Substitutions in a minibinder designed against endoribonuclease YbeY

The target was endoribonuclease YbeY from Caldithrix abyssi.

Target sequence: MEISLHNESGRPGPEERPSRKLVEDVCRALKLEMLSCAIILTDDAYIRSLHKTYFNDPDTTDVITFDLGEEGIEGEIYICIDQAERQARQFGVSTLNEIRRLIIHGLLHLAGYDDRKEADRAEMKRMENGLYEKTKAW

Starting minibinder sequence: MSISEMKVKLRILLVKIALEMEKGNSEKVEEAMEEFEEVIEEFEEYISKDKRKAKKYKKFIEENKEIYENLKAKHQ

Structure prediction before any mutation:
């Protein structure tokens, strides 16, 4: 599995080695066969531009995922550091640990979990919380 | 560059082009467009060697090239 980290945010983010370890551990726990995973750290302007460019929708969000979806997963997880920081303050955790949670959230989407319906959202949240507690804190 | 790195780079560059156009930074727009053209050429050469690869990435290439041409037209 090829794992890469790209920082387009202009701000400090997680280190590559801990990020690689997280993706490997979560994929193992989910039995998720992933060919590649790219994590792209962004800011508010970047993720708004991404959302507008690819979805023709100016909504902001904390994470966007892409998957080719053919013969195994080739995933891209875009994370907004500005939004992660706001959420970290709200939840009383470090920004790095909120980014860790968002990476887990993106991996769950790539694994086929869905958060559009209330019942699905509750299950996805339980999985996310479990993986967050099981993996090494940052 | 691996195929995964090229895919990610192309998407990153398109977002950068769109973002810098909104800021009015023409020099950065043109620099990113030049880099996009280099990467897309390398990507297309890579997949031209294998019909299965060409089929696998056809939709990805078509979508991103269409976005690029639209941005290029707006920039001019």

All structures and binding outcomes described here were predicted computationally, and none was measured.

1. The substitution E31G left predicted binding essentially unchanged. Position 31, in the binder's second helix, made no lasting contact with the target as either glutamate or glycine, so the interface had little to gain or lose directly. The starting design remained the current lead.

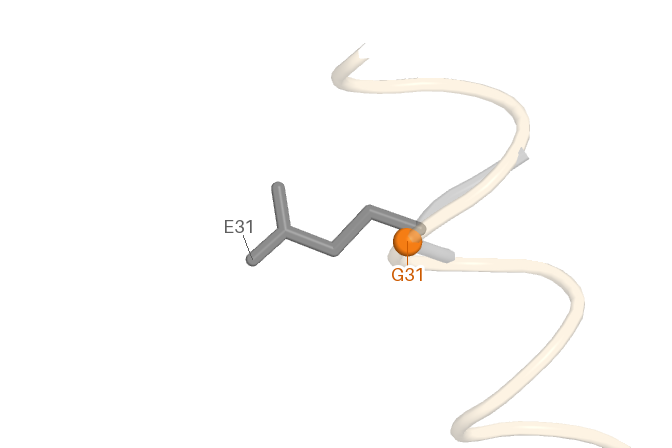
E31G, with no target residue near enough to be drawn; close-ups show the old side chain in gray, the new one in orange and target residues in blue. Throughout, dashed lines are the polar contacts of just the one model drawn; the text counts only contacts that most of the models share.

2. With E5Y/V8L/N64G, predicted affinity decreased. In the binder's first helix, Y5 lay against target H6 and removed a like-charge pairing with target E2, while L8 kept the valine's partners, target H6, A38, I40 and E76. In the third helix, glycine gave up the hydrogen bond from N64 to target Y54. Binder I12 also lost its contacts with target H6, I40 and Y46. The larger leucine may have displaced this neighbor, but no single substitution could be blamed, and none was kept.

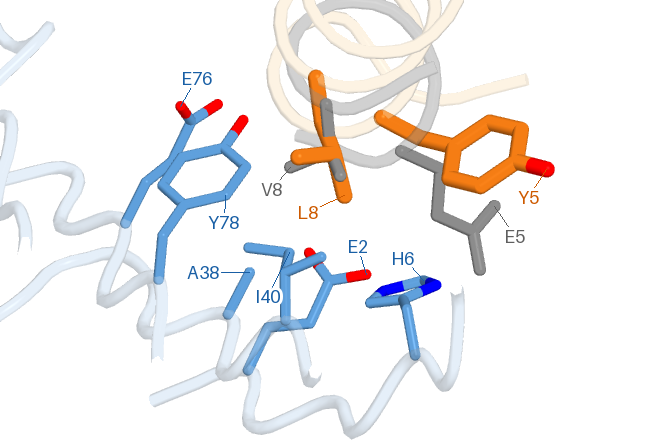
V8L and E5Y beside target E2, H6, A38, I40 and E76.

3. I67W sharply reduced predicted binding. The isoleucine, in the binder's third helix, had rested against target Y54. With tryptophan the binder could not be placed reliably on the target, so there were no new contacts to interpret. The indole ring may have been too bulky for this spot, and I67 was retained.

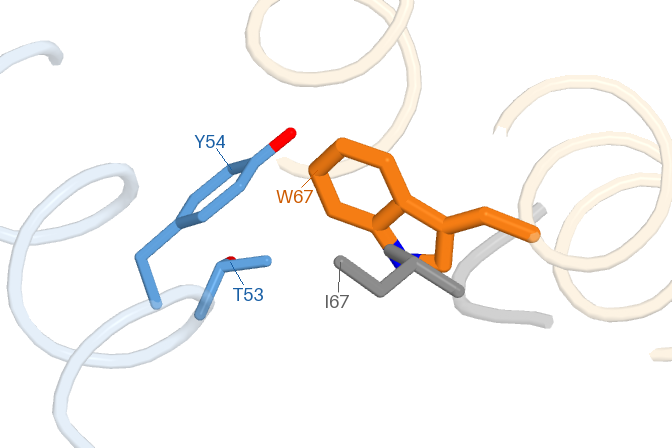
I67W near target T53 and Y54.

4. For S4N/V15T/L19Q, all in the binder's first helix, predicted affinity decreased greatly. N4 still touched target E2 but lacked the serine's hydrogen bonds to target E2 and S36. T15 kept the valine's contacts with target Y46, S49 and L50, whereas Q19 only grazed target A45, Y46 and S49, where leucine had been well seated. Polar groups plausibly suited this largely nonpolar helical face poorly, although their effects could not be separated from that of N4. The variant was discarded.

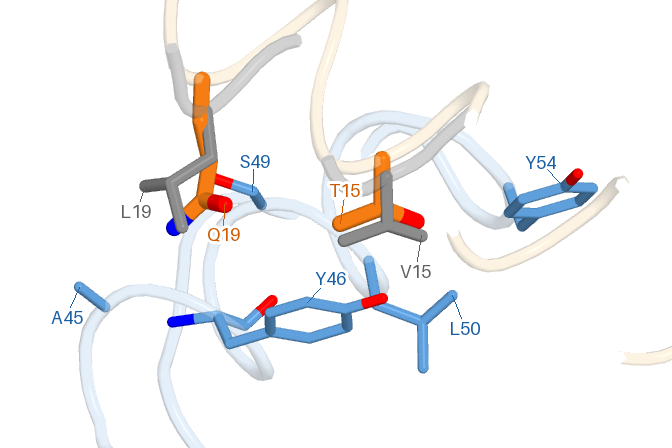
V15T and L19Q facing target A45, Y46, S49, L50 and Y54.

5. R11F/L19Q/K56V also brought a large reduction in predicted binding, and gave no dependable model of the complex. Binder R11, in the first helix, had lain against target Y54, F66, E76 and Y78 and formed a salt bridge with E76. Binder K56, in the third helix, had paired with target E74. The variant removed both positive charges from an acidic surface and made position 19 polar, any of which might have contributed. The current lead was unchanged.

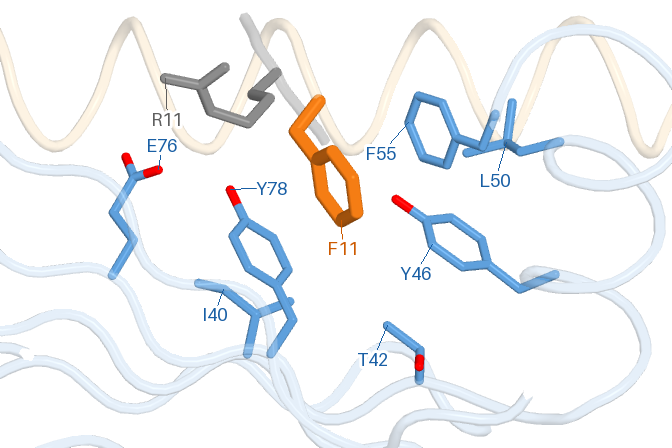
R11F among target I40, Y46, L50, E76 and Y78.

6. Predicted affinity decreased with L14F. Both side chains at this first-helix position made only glancing contact with target Y54, and the differences arose elsewhere. The third helix lost the bonds from binder K56 and Y57 to target E74 and from binder N64 to target Y54, although K56 found target E71 and binder S4 reached target E74. The ring may have shifted that helix without adding useful contact of its own. It was not kept.

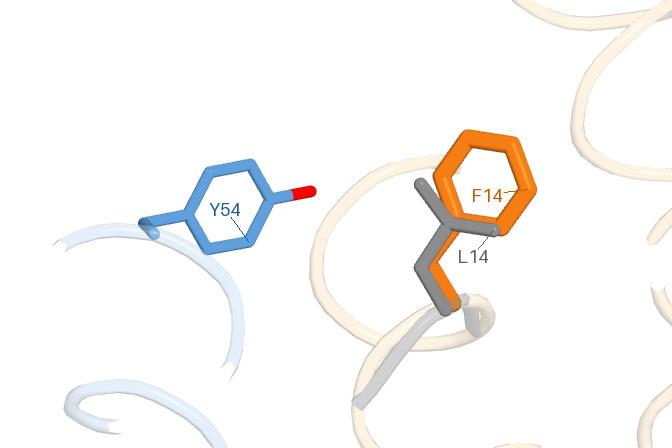
L14F next to target Y54.

7. L19I reduced predicted binding. Isoleucine still met target Y46 and S49 but no longer reached A45. Further along the same binder helix, S4, V8 and I12 lost contact with target S36, A38 and H6, respectively. Because the two side chains are nonpolar isomers, the result suggested that shape mattered here, with branching close to the backbone giving a poorer fit. Leucine stayed.

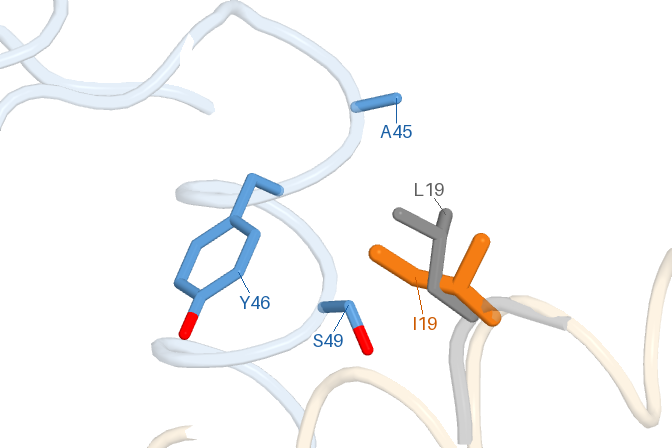
L19I against target A45, Y46 and S49.

8. When E22M was introduced, predicted affinity decreased. The glutamate, in the binder's first helix, had formed a salt bridge with target K52, a residue that the neutral methionine merely brushed. Contacts shifted elsewhere too, including loss of the hydrogen bond from binder Y57 to target E74. The missing charge pair was the simplest explanation, and E22 was retained.

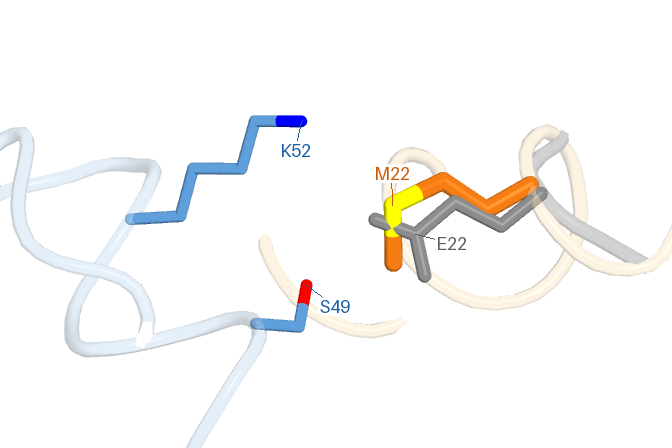
E22M near target S49 and K52.

9. Predicted binding was reduced by R11V. Valine touched only target Y54, giving up the arginine's contacts with target F66 and Y78 and its salt bridge to E76. The backbone hydrogen bond between binder I12 and target Y46 also disappeared. Arginine probably suited the site because its long chain could lie among aromatic rings while its charged tip reached a carboxylate. The starting design remained the current lead.

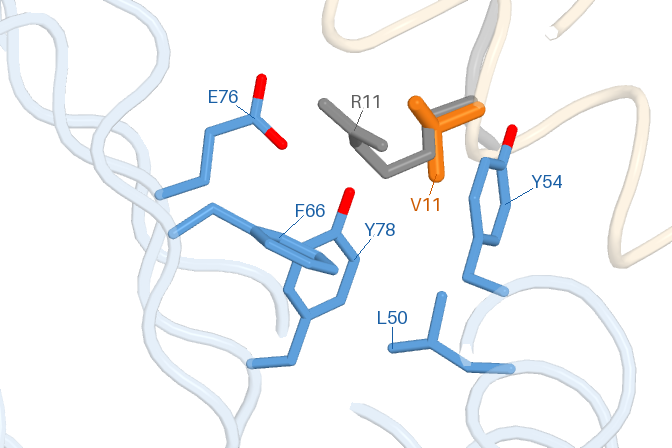
R11V with target L50, Y54, F66, E76 and Y78.

10. L19A/K56Y/Y57H produced a steep decrease in predicted affinity, leaving the binder's position uncertain. Alanine removed most of the side chain that had covered target A45, Y46 and S49. In the third helix, the other substitutions replaced both the lysine that had paired with target E74 and the tyrosine that had hydrogen-bonded to it and leaned on target L68. Disturbing two separate regions may have been too much, though their shares were unknown. None of the substitutions was carried forward.

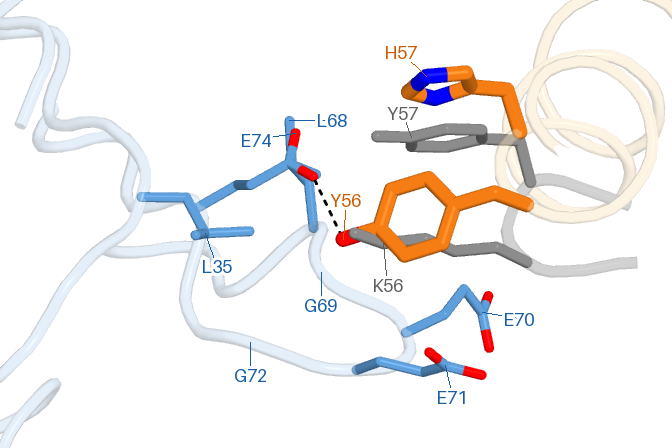
K56Y and Y57H near target L68, E70, E71 and E74.

11. With S2L/I12L/L14Q, predicted binding was greatly reduced. L2, ahead of the binder's first helix, touched target E2 but could not replace the serine's hydrogen bond. Within the helix, L12 contacted only target E8, whereas isoleucine had also reached target H6 and I40 and made a backbone hydrogen bond with Y46. Q14 gained a hydrogen bond to target Y54. Poorer packing at the central position 12 was a plausible cause, but it was not isolated, and the variant was dropped.

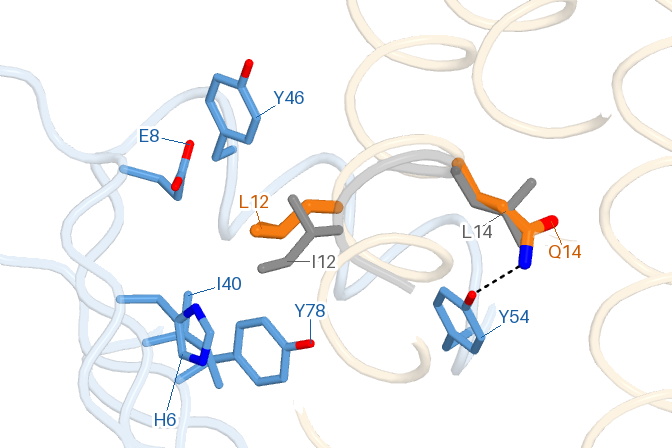
I12L and L14Q with target H6, E8, I40, Y46 and Y54.

12. R11W decreased predicted affinity sharply, and no reliable binding arrangement emerged. Tryptophan might have seemed a match for target Y54, F66 and Y78, but it is rigid and cannot form the arginine's salt bridge with target E76. Together with R11V, this suggested that the site needed a flexible, positively charged side chain more than nonpolar bulk. R11 was kept.

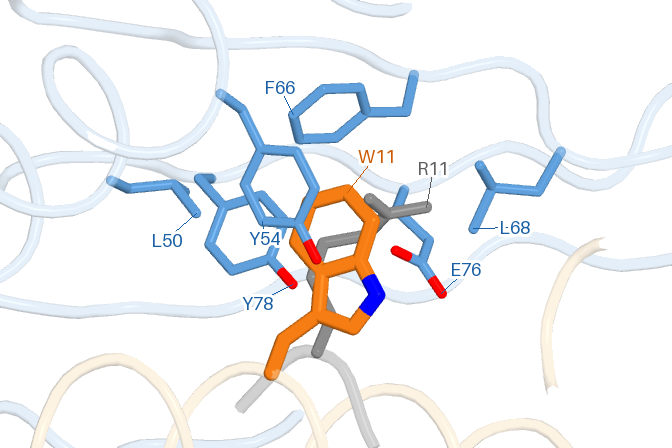
R11W amid target Y54, F66, L68, E76 and Y78.

13. S4F improved predicted binding. The serine, early in the binder's first helix, had hydrogen-bonded to target E2 and S36. Phenylalanine gave up those bonds but spread across the target's strands, contacting E2, S36, C37, A38, E74 and G75. The small side chains in the middle of this patch probably left room for a ring, whose buried surface outweighed the lost polar bonds. This variant became the current lead.

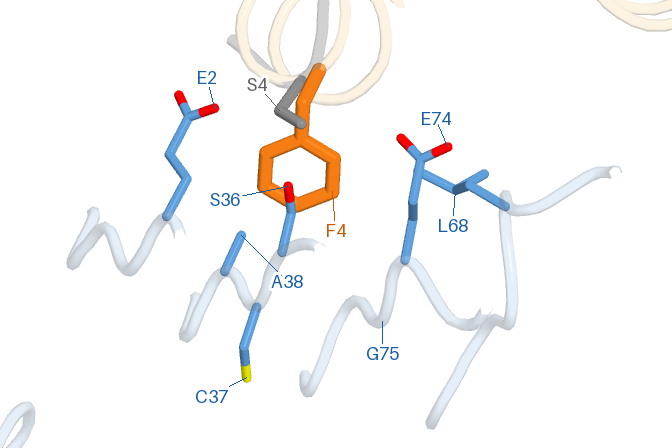
S4F over target E2, S36, C37, A38, E74 and G75.

14. Added to the S4F design, L19R greatly reduced predicted binding. Arginine formed a new salt bridge with target D43 and still touched target Y46 and S49, but it lost the leucine's contact with A45 and backbone hydrogen bond to S49. Binder I12 and V15 also lost their backbone hydrogen bonds to target Y46 and S49, respectively. The charge pair apparently could not compensate for poorer seating of the helix, in keeping with the sensitivity to shape seen with L19I. The current lead stood.

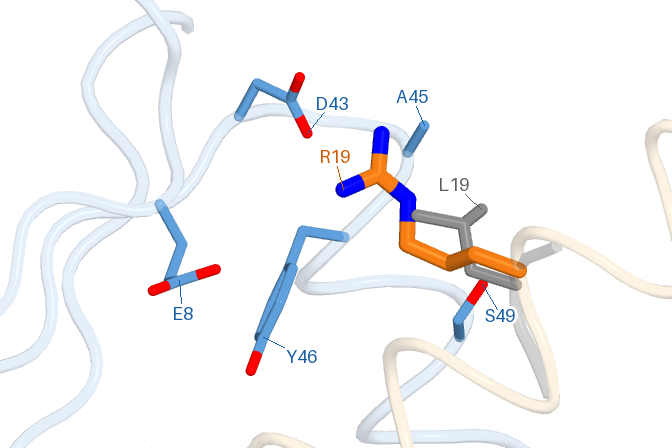
L19R near target D43, A45, Y46 and S49.

15. A large decrease in predicted affinity followed R11Q/E22P/I67V, and the complex could not be modelled with confidence. The variant removed the salt bridges to target E76 and K52 and shortened the binder side chain that had met target Y54. Proline could also have distorted the first helix. The decrease agreed with the single substitutions at positions 11 and 22 but could not be apportioned, and nothing was carried forward.

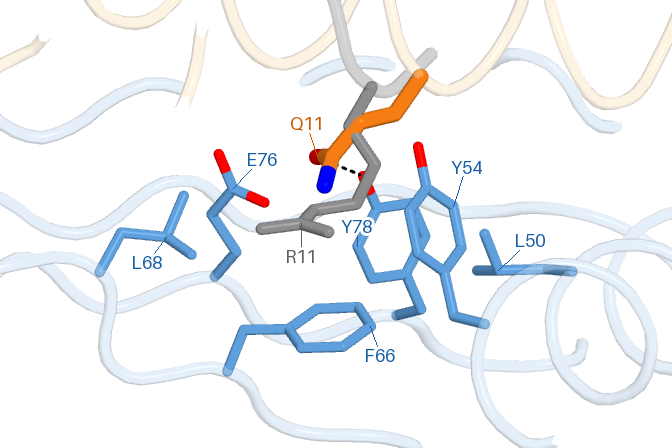
R11Q beside target Y54, F66, E76 and Y78.

16. With K7V, predicted affinity increased. The lysine, in the binder's first helix, had touched target L68, hydrogen-bonded to its backbone and formed a salt bridge with target E74. Valine kept only the nonpolar contact with L68, which binder F60 now touched as well. A compact hydrophobic group may have suited this leucine better, and the salt bridge may have been expendable because binder K56 also paired with E74. The S4F/K7V design became the current lead.

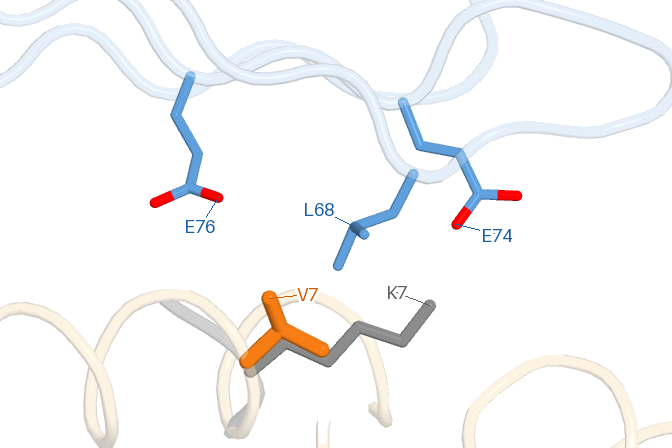
K7V with target L68, E74 and E76.

17. Predicted binding was improved by E5Q/L14N/K16R, all in the binder's first helix. Q5 replaced a like-charge pairing with target E2 by hydrogen bonds to target E2, S4 and H6. N14 hydrogen-bonded to target Y54, which leucine had scarcely reached, and R16 formed a salt bridge with target E8, where lysine had made no lasting contact. Binder V15 also gained contact with target Y54, while binder F4 lost touch with target E2. Better polar matching was a likely explanation, but no substitution could be credited alone, and Q14 had made a similar bond in a variant that fared much worse. All three were kept.

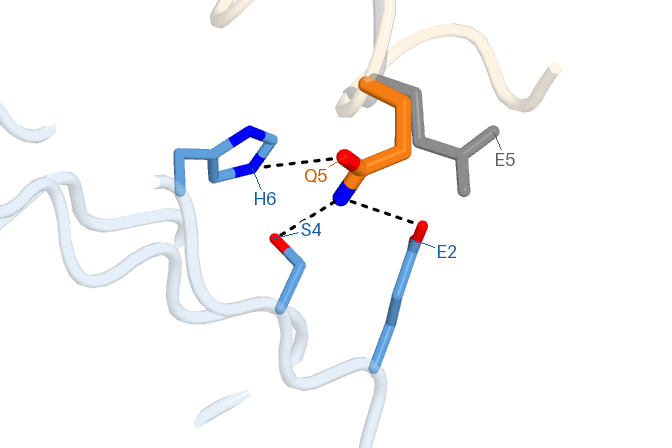
E5Q beside target E2, S4 and H6.

The best design overall carried S4F/E5Q/K7V/L14N/K16R. Its predicted binding was greatly improved over the starting design, and its interface was modelled with confidence.

Final minibinder sequence: MSIFQMVVKLRILNVRIALEMEKGNSEKVEEAMEEFEEVIEEFEEYISKDKRKAKKYKKFIEENKEIYENLKAKHQ

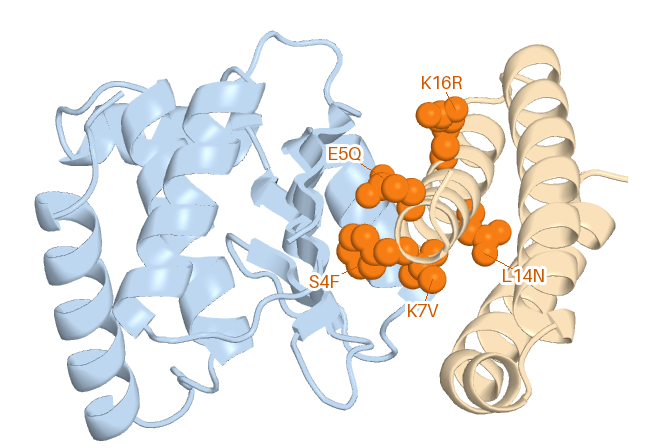
The whole final complex, with the target in pale blue, the binder in pale orange and side chains that differ from the start as orange spheres.

Taken together, the predictions favored a binder whose first helix carried most of the interface, running from the target's strands to its helix around Y46. At one end they favored an aromatic ring at binder position 4, over target S36, C37, A38 and G75, and a small nonpolar residue at position 7, against target L68. At the center they favored arginine at position 11, lying among target aromatic rings and pairing with target E76. Further along, they favored leucine at position 19, against target A45, Y46 and S49, and an acidic residue at position 22, opposite target K52. Binder V8, I12 and V15 supplied the nonpolar contacts in between, although they were only ever changed in combination.

Around this core, the predictions favored amides at binder positions 5 and 14 and arginine at 16, as a set. The third helix added support through binder K56 and Y57 at target E74, F60 at target L68, and N64 and I67 at target Y54. The changes to avoid, on these predictions, were large rings at binder positions 11, 14 and 67, removal of the charge at 11 or 22, and replacement of L19, even by its isomer or by a residue offering a new salt bridge.